The starting design is a 121-residue nanobody that lies against a helical surface of its target, a Rho termination factor-like N-terminal domain-containing protein from Pseudanabaena sp. PCC 7367. All structures here are computed, so every effect on binding is a prediction rather than a measurement.

Target sequence: MAEIKHYREFLLNQEREVFLAGMRGQIPLEQAMHQLAETKSALASLRDRLVMLNIRQLKQLAVGSGIRYYSRLRKAELIEALAG

Starting nanobody: QVQLVESGGGLVQAGGSLRLSCAASGYTDSIDIVGWFRQAPGKEREGVAAMDLGKGLTLYADSVKGRFTISRDKGKNTVYLQMDSLKPEDTATYYCAAILILRGGRIEEQWGQGTQVTVSS

Here is the predicted structure of the unmutated complex.
């Protein structure tokens, strides 16, 4: 459970860093697009894994991820918050 | 499958404008990133502009910032490249490309056939 939270945060940070690098011209735009695609692919795979969890398991991940007001969310909303 | 069709290319005088369109058909829900690329004879292909369709974020090559704008029409599955203040060095074949994120996280890349843009002095 805690490893999924850590991995998700790593992927989101990686996505932000690639986008900023592309904006700043530090990497060619085609390279930025492909690196963003790899990060989005990894997040999609994480989403597939989250879909297999029940709502109790998802709420535990939400607590560990610092998502506020998670108790009001339905399963699909929890998956979106955790994977997005 | 996804198919991309570019249109809007042509001949224009320096300082002029063109608007390129990239119309997507097929299973377009999987498209996550769209980009515009260009290639002039004897040169390597270069990226011009890209858009993250989910977040609406855009990237531009330094050579076109402030002159080109990428945008989308969500209802028509079409991405545009508005090209203003055109220069002869913008002359190239322009391609759109889409990156799809499929089930299981598989990545697929689709390209259009290209459209010619020629900017005369």
């Amino acid at each position: 459970m805690a490893e999924i939270k850590h991995y998700r945060e790593f992927l989101l940070n990686q996505e932000r860093e690639v986008f900023l690098a592309g904006m700043r011209g530090q990497i060619p735009l085609e390279q930025a697009m492909h690196q963003l695609a790899e990060t989005k692919s990894a997040l999609a795979s994480l989403r597939d894994r989250l879909v297999m969890l029940n709502i109790r398991q998802l709420k535990q991940l939400a607590v560990g991820s610092g998502i506020r007001y998670y108790s009001r969310l339905r399963k699909a909303e929890l998956i979106e918050a955790l994977a997005g | 499958q996804v198919q991309l069709v570019e249109s809007g290319g042509g001949l224009v005088q320096a300082g002029g404008s063109l608007r390129l369109s990239c119309a997507a058909s097929g299973y377009t829900d999987s498209i996550d990133i769209v980009g515009w690329f260009r290639q002039a004879p004897g040169k390597e292909r270069e990226g011009v502009a890209a858009m993250d369709l989910g977040k609406g974020l855009t990237l531009y090559a330094d050579s076109v910032k402030g002159r080109f704008t990428i945008s989308r029409d969500k209802g028509k599955n079409t991405v545009y490249l508005q090209m203003d203040s055109l220069k002869p060095e913008d002359t190239a074949t322009y391609y759109c490309a889409a990156i799809l994120i499929l089930r299981g996280g598989r990545i697929e890349e689709q390209w259009g056939q290209g459209t010619q843009v020629t900017v005369s002095s």

Numbering is sequential along each chain, not by an antibody scheme. The binder's Ile33 (CDR1), Phe37 (framework), Ala50 (CDR2) and Ile99 (CDR3) surround target Met33. To one side, CDR2 Leu57 and Leu59 cover target Phe19. To the other, CDR3 follows the helix from target His34 to Asp48.

Each design modifies the reference, meaning the best design so far. Substitutions always belong to the binder.

## Design 1: positions 59 and 101

Under the Leu59Thr+Ile101Asp variant, interaction with the target is predicted to be strongly disfavoured. In the reference, Leu59 rests against target Phe19, Gly22, Met23 and Leu29, while Ile101 touches target Ala37 and Lys40. The variant has no reliable pose. Both substitutions put polar groups into hydrophobic contacts, a plausible cost that this pairing cannot apportion.

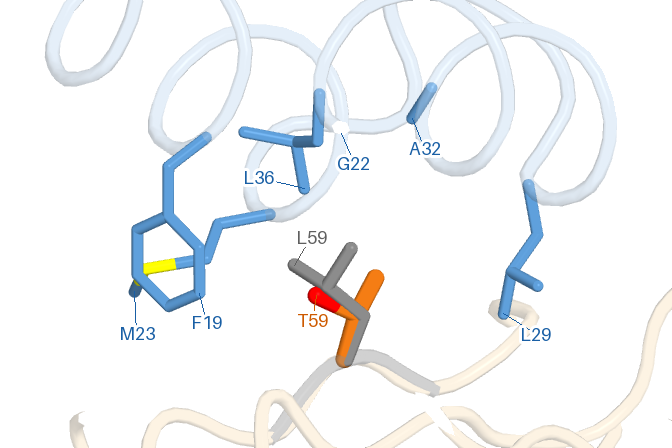
Leu59Thr, overlaid on the reference pose near target Phe19, Gly22, Met23 and Leu29, with the old side chain gray, the new one orange and target residues blue. Only one of the repeated predictions is pictured each time, with dashes for its possible hydrogen bonds; only those that persist from model to model count as bonds in the text.

## Design 2: positions 101 and 109

Ile101Tyr+Glu109Arg, applied to this binder, is expected to yield a much looser binder. Tyrosine puts a large ring where isoleucine meets target Ala37 and Lys40, and arginine reverses the charge of a residue that hydrogen bonds to target His34. No dependable pose emerges, and either change could be responsible.

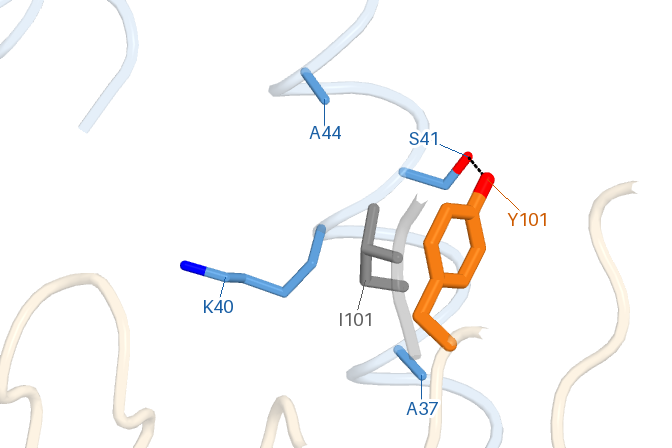
Ile101Tyr beside target Ala37, Lys40, Ser41 and Ala44.

## Design 3: positions 52 and 99

The Asp52Leu+Ile99Leu variant gains predicted affinity and becomes the reference. Asp52 in CDR2 forms a salt bridge with target Lys40 but lies near the like charge of target Glu15. Leucine gives up both interactions and instead lies against target Leu36 and Lys40. Leu99 keeps target Met33 and Ala37 and adds His34.

The added nonpolar contact may outweigh losses elsewhere, including the salt bridge from binder Lys55 to target Glu15, but neither substitution can be credited alone.

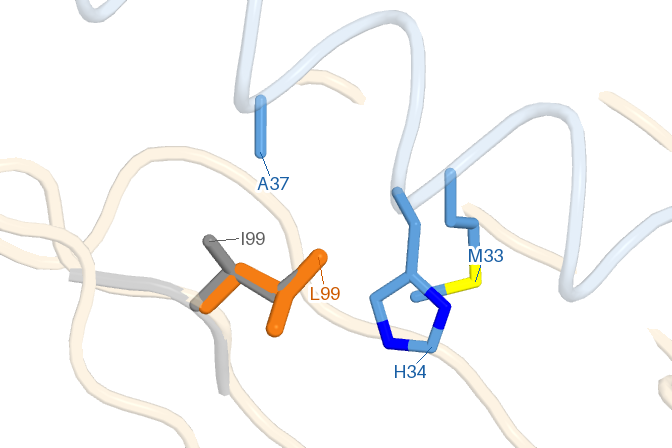
Ile99Leu with target Met33, His34 and Ala37.

## Design 4: position 105

With Gly105Leu, the modelled interaction is disfavoured. Leucine preserves this CDR3 position's backbone hydrogen bond to target Ser41 and adds contact with target Ala44 and Ser45. However, binder Ile101 loses target Ala37. A side chain here may shift the loop, at a cost that new salt bridges from binder Asp32 and Lys55 do not repay.

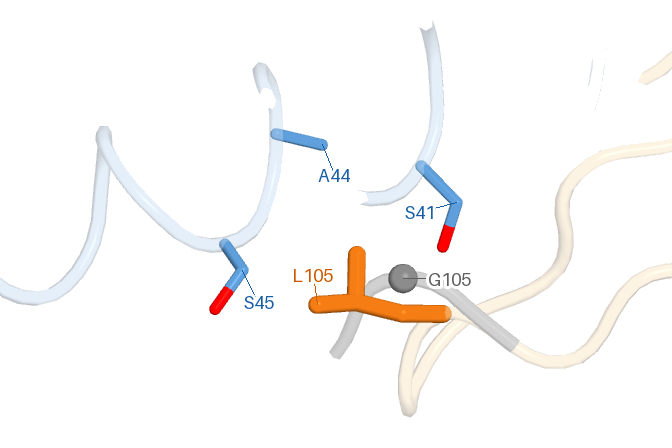
Gly105Leu near target Ser41, Ala44 and Ser45.

## Design 5: positions 58 and 99

Thr58Gly+Leu99Met is predicted to yield a looser binder. Position 58 only grazes target Phe19 with either residue. Met99 retains target His34 and Ala37 but loses Met33. In CDR2, Leu52 trades target Leu36 for Phe19, and Leu59 loses target Gly22. Poorer coverage of Met33 or a more flexible CDR2 could explain the decline.

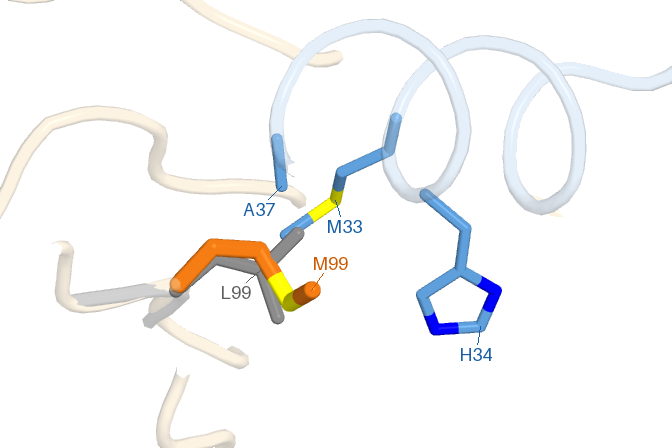
Leu99Met with target Met33, His34 and Ala37.

## Design 6: positions 101 and 105

The Ile101Thr+Gly105Phe variant suffers a large loss of computed affinity. Threonine shortens the side chain touching target Ala37, Lys40 and Ser41 and makes it more polar. Phenylalanine adds bulk where the glycine backbone bonds to target Ser41. Both could disturb CDR3, but the pose is too uncertain to show how.

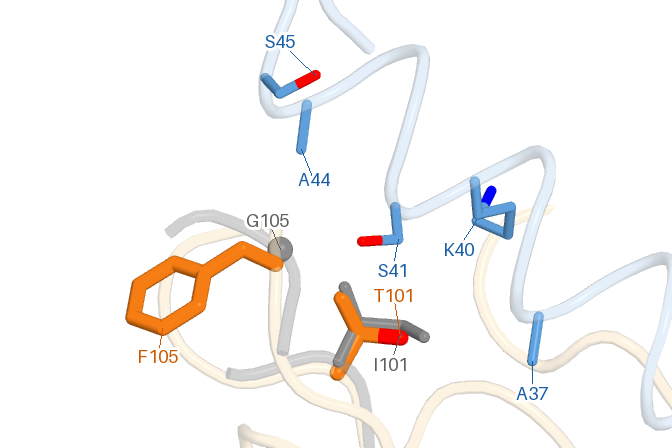
Ile101Thr+Gly105Phe beside target Ala37, Lys40, Ser41, Ala44 and Ser45.

## Design 7: position 101

Under Ile101Asp alone, predicted interaction is strongly disfavoured, and no trustworthy pose remains. Aspartate might seem a natural partner for target Lys40, but the isoleucine it replaces also covers target Ala37 and Ser41. Burying a charge there probably costs more than a salt bridge could return. This substitution may suffice to explain design 1, leaving the effect of Leu59Thr unknown.

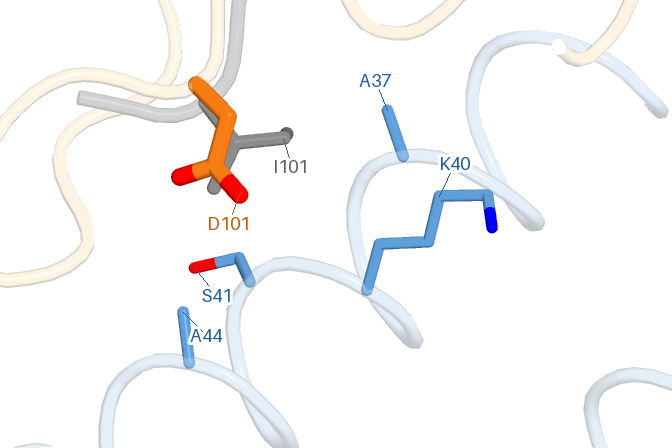
Ile101Asp, overlaid on the reference pose near target Ala37, Lys40, Ser41 and Ala44.

## Design 8: positions 33 and 52

Ile33Val+Leu52Phe is expected to produce a far looser binder. In the reference, both positions touch target Leu36, with Ile33 also reaching Met33 and Ala37, and Leu52 reaching Lys40. The variant cannot be placed with confidence. Both new residues are hydrophobic, so shape is the likelier problem: valine may leave a gap, or phenylalanine may crowd the site.

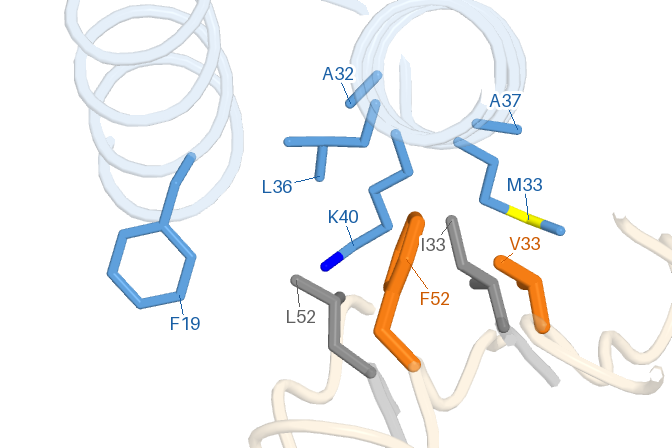
Ile33Val+Leu52Phe among target Phe19, Met33, Leu36, Ala37 and Lys40.

## Design 9: position 106

The Arg106Leu variant loses predicted affinity. This CDR3 position merely brushes target Ser41 before and after, so the contacts do not explain the result. A largely exposed position may simply suit a charged residue better.

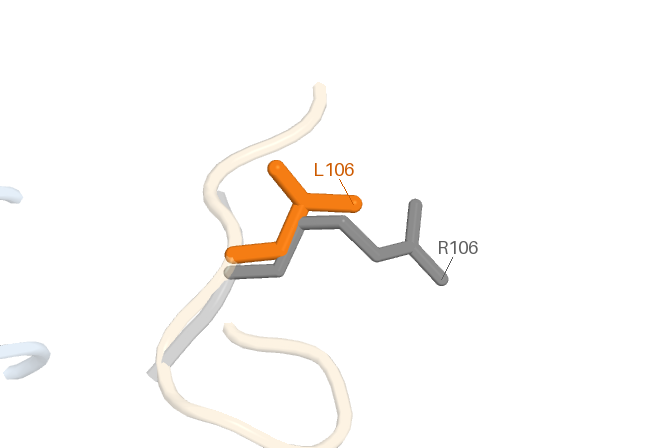
Arg106Leu, with no target residue close enough to draw.

## Design 10: positions 54 and 99

With Gly54Glu+Leu99Ile, the computed interaction is favoured, and this design becomes the reference. Gly54 in CDR2 has no stable target contact, whereas glutamate just reaches target Lys40. Position 99 returns to isoleucine, keeping target Met33 and Ala37 and releasing His34. Binder Gly104 regains a backbone hydrogen bond to target Ser45, while binder Ile33 loses target Ala37.

Attraction to Lys40 or a better seated CDR3 may help, though the two substitutions are not tested separately.

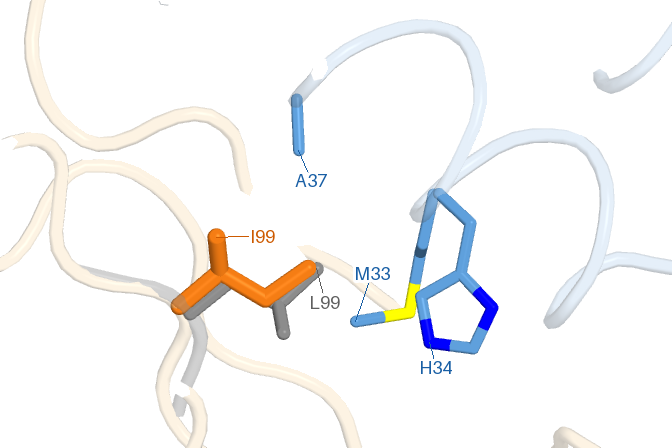
Leu99Ile with target Met33, His34 and Ala37.

## Design 11: position 33

Ile33Leu yields a binder predicted to be about equivalent to the reference, which stays in place. Leucine keeps target Met33, Leu36 and Lys40 and adds Ala37. The position apparently accepts either isomer, and the extra contact brings no clear benefit.

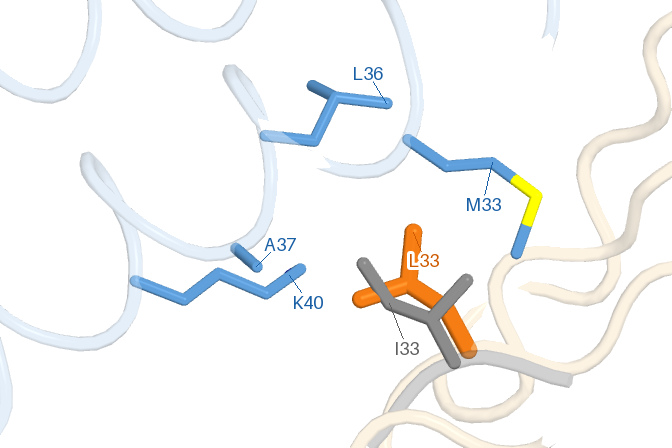
Ile33Leu against target Met33, Leu36, Ala37 and Lys40.

## Design 12: position 101

The Ile101Met variant loses much of its modelled affinity. Methionine keeps target Lys40 but exchanges Ala37 for Ser41. Binder Gly104 loses its bond to target Ser45, although binder Asp32 gains a salt bridge to target Lys40. Since methionine is also nonpolar, the position seems to need isoleucine's compact, branched shape as well as its hydrophobicity.

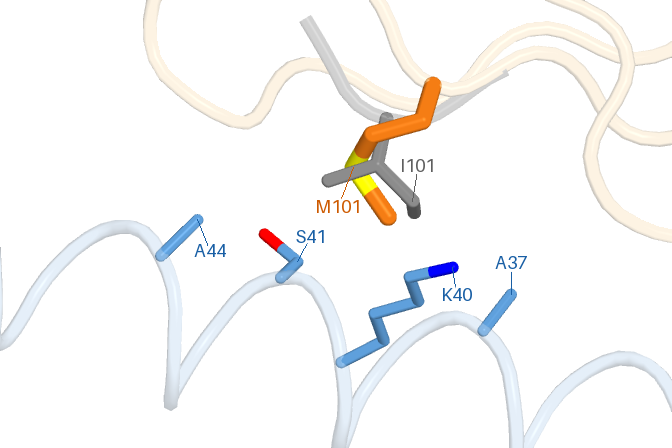
Ile101Met beside target Ala37, Lys40, Ser41 and Ala44.

## Design 13: positions 101 and 104

Under Ile101Met+Gly104Thr, interaction is predicted to be strongly disfavoured. Met101 again misses target Ala37. Gly104 makes backbone hydrogen bonds to target Ser45 and Asp48, whereas threonine holds no lasting contact, perhaps because the turn needs glycine's flexibility. Ile101Met is already very costly alone, so the threonine's share is unclear.

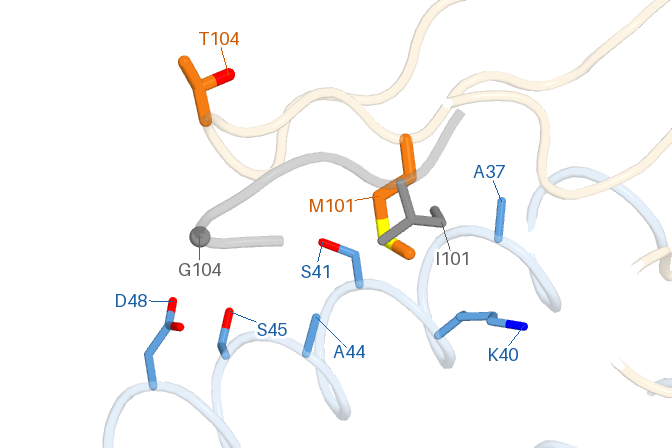
Ile101Met+Gly104Thr along the target helix from Ala37 to Asp48.

## Design 14: position 50

Ala50Val is predicted to yield a tighter binder and is carried forward as the reference. Alanine touches target Leu29 and Met33. Valine retains only Leu29, while binder Ile33 recovers target Ala37. The slightly larger side chain may fill this hydrophobic area better or reposition its neighbours, though the contacts alone do not establish why it helps.

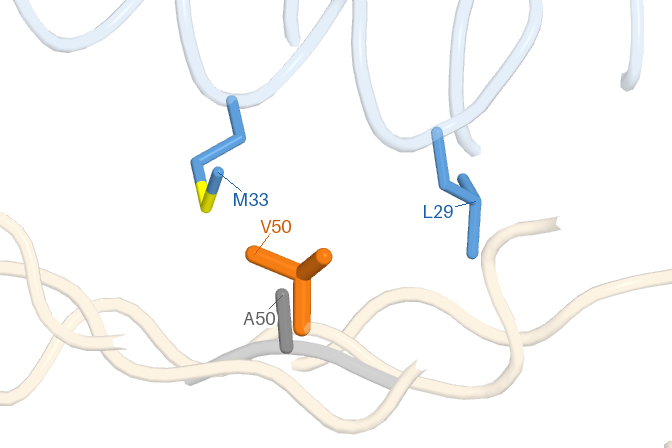
Ala50Val beside target Leu29 and Met33.

## Design 15: position 52

The Leu52Asp variant roughly keeps its predicted affinity, and the reference stands. Leucine here touches target Phe19 and Leu36. Aspartate gives these up, and both it and binder Glu54 form salt bridges with target Lys40 while lying near target Glu15. Binder Val50 also picks up target Met33. The gains appear to balance the repulsion and lost packing, a caution against crediting Leu52 alone for design 3.

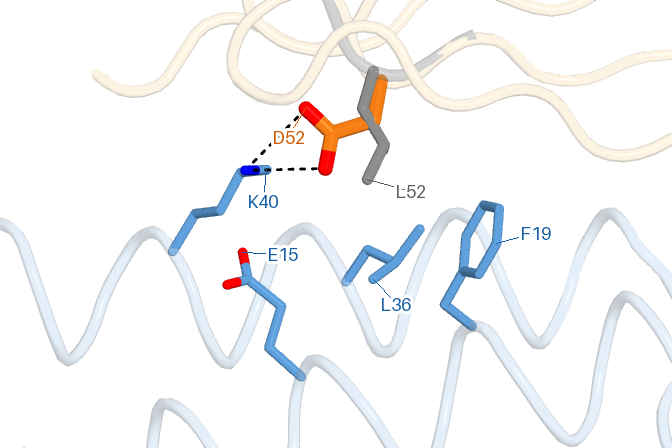
Leu52Asp among target Glu15, Phe19, Leu36 and Lys40.

## Design 16: positions 52 and 109

With Leu52Asp+Glu109Lys, the modelled interaction is essentially unaffected, so neither substitution is kept. Asp52 behaves as in design 15. Glu109 hydrogen bonds to target His34 but sits near the like charge of target Glu30, while lysine engages neither. Losing an attraction and a repulsion together may leave little net change.

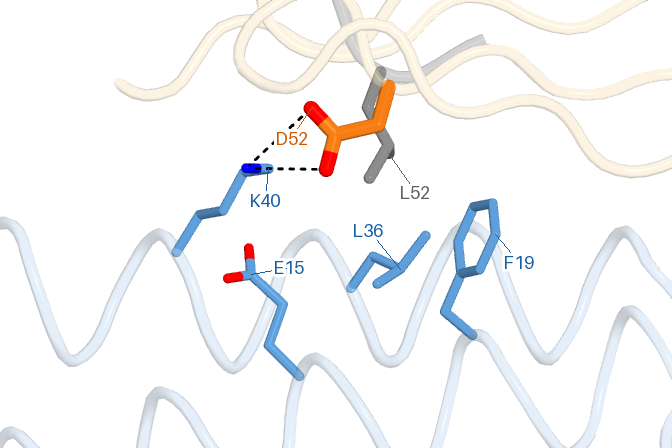
Leu52Asp with target Glu15, Phe19, Leu36 and Lys40.

## Design 17: position 100

Leu100Ala gives a binder expected to match the reference, and is not adopted. Neither side chain makes sustained contact with the target. Although it lies between the interface residues Ile99 and Ile101, this position seems to contribute little.

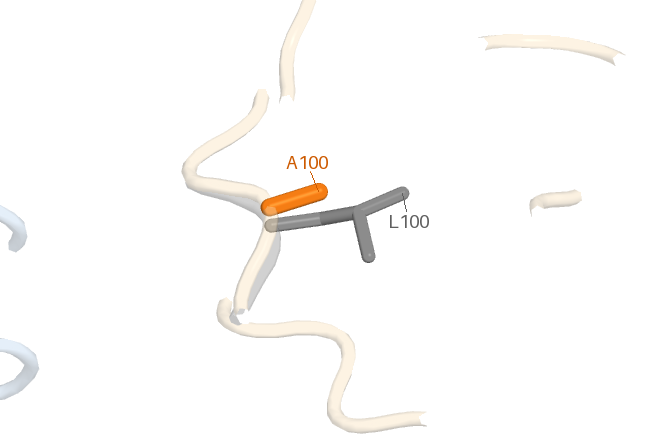
Leu100Ala, with no target residue near enough to show.

## The overall best design

Design 14 is the best, with far better predicted binding than the start and a moderately confident interface. It carries Ala50Val+Asp52Leu+Gly54Glu, with position 99 back at isoleucine.

Final nanobody: QVQLVESGGGLVQAGGSLRLSCAASGYTDSIDIVGWFRQAPGKEREGVAVMLLEKGLTLYADSVKGRFTISRDKGKNTVYLQMDSLKPEDTATYYCAAILILRGGRIEEQWGQGTQVTVSS

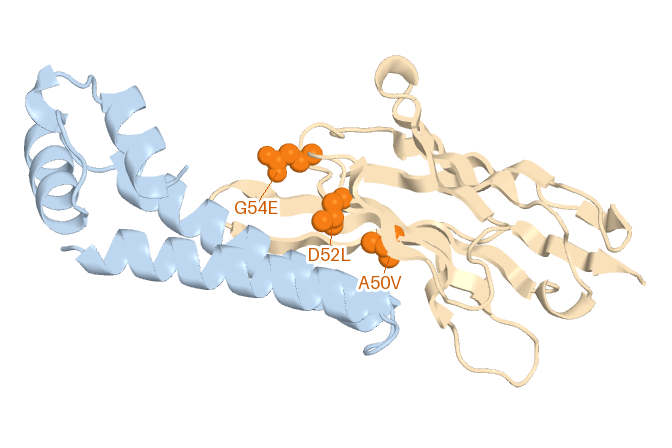
The final complex, with the target pale blue, the binder pale orange and side chains that differ from the start as orange spheres.

## What this target wants

The predictions favour aliphatic side chains over target Leu29, Met33, Leu36 and Ala37: isoleucine or leucine at binder position 33, valine at 50 and isoleucine at 99. Ile101 appears especially demanding, since every design replacing it fares far worse. Binder Leu57 and Leu59 cover target Phe19, Ile107 rests on the helix, and Arg45 pairs with target Glu30, although none is tested alone.

Near target Lys40, the models accept leucine or aspartate at binder position 52, alongside glutamate at 54. Positions 100 and 109 show some tolerance too. In CDR3, the predictions favour retaining Arg106 and the glycines at 104 and 105, whose backbones bond to target Ser41, Ser45 and Asp48. They argue against bulk at 105, against charge or methionine at 101, and against assuming that an added contact improves predicted binding.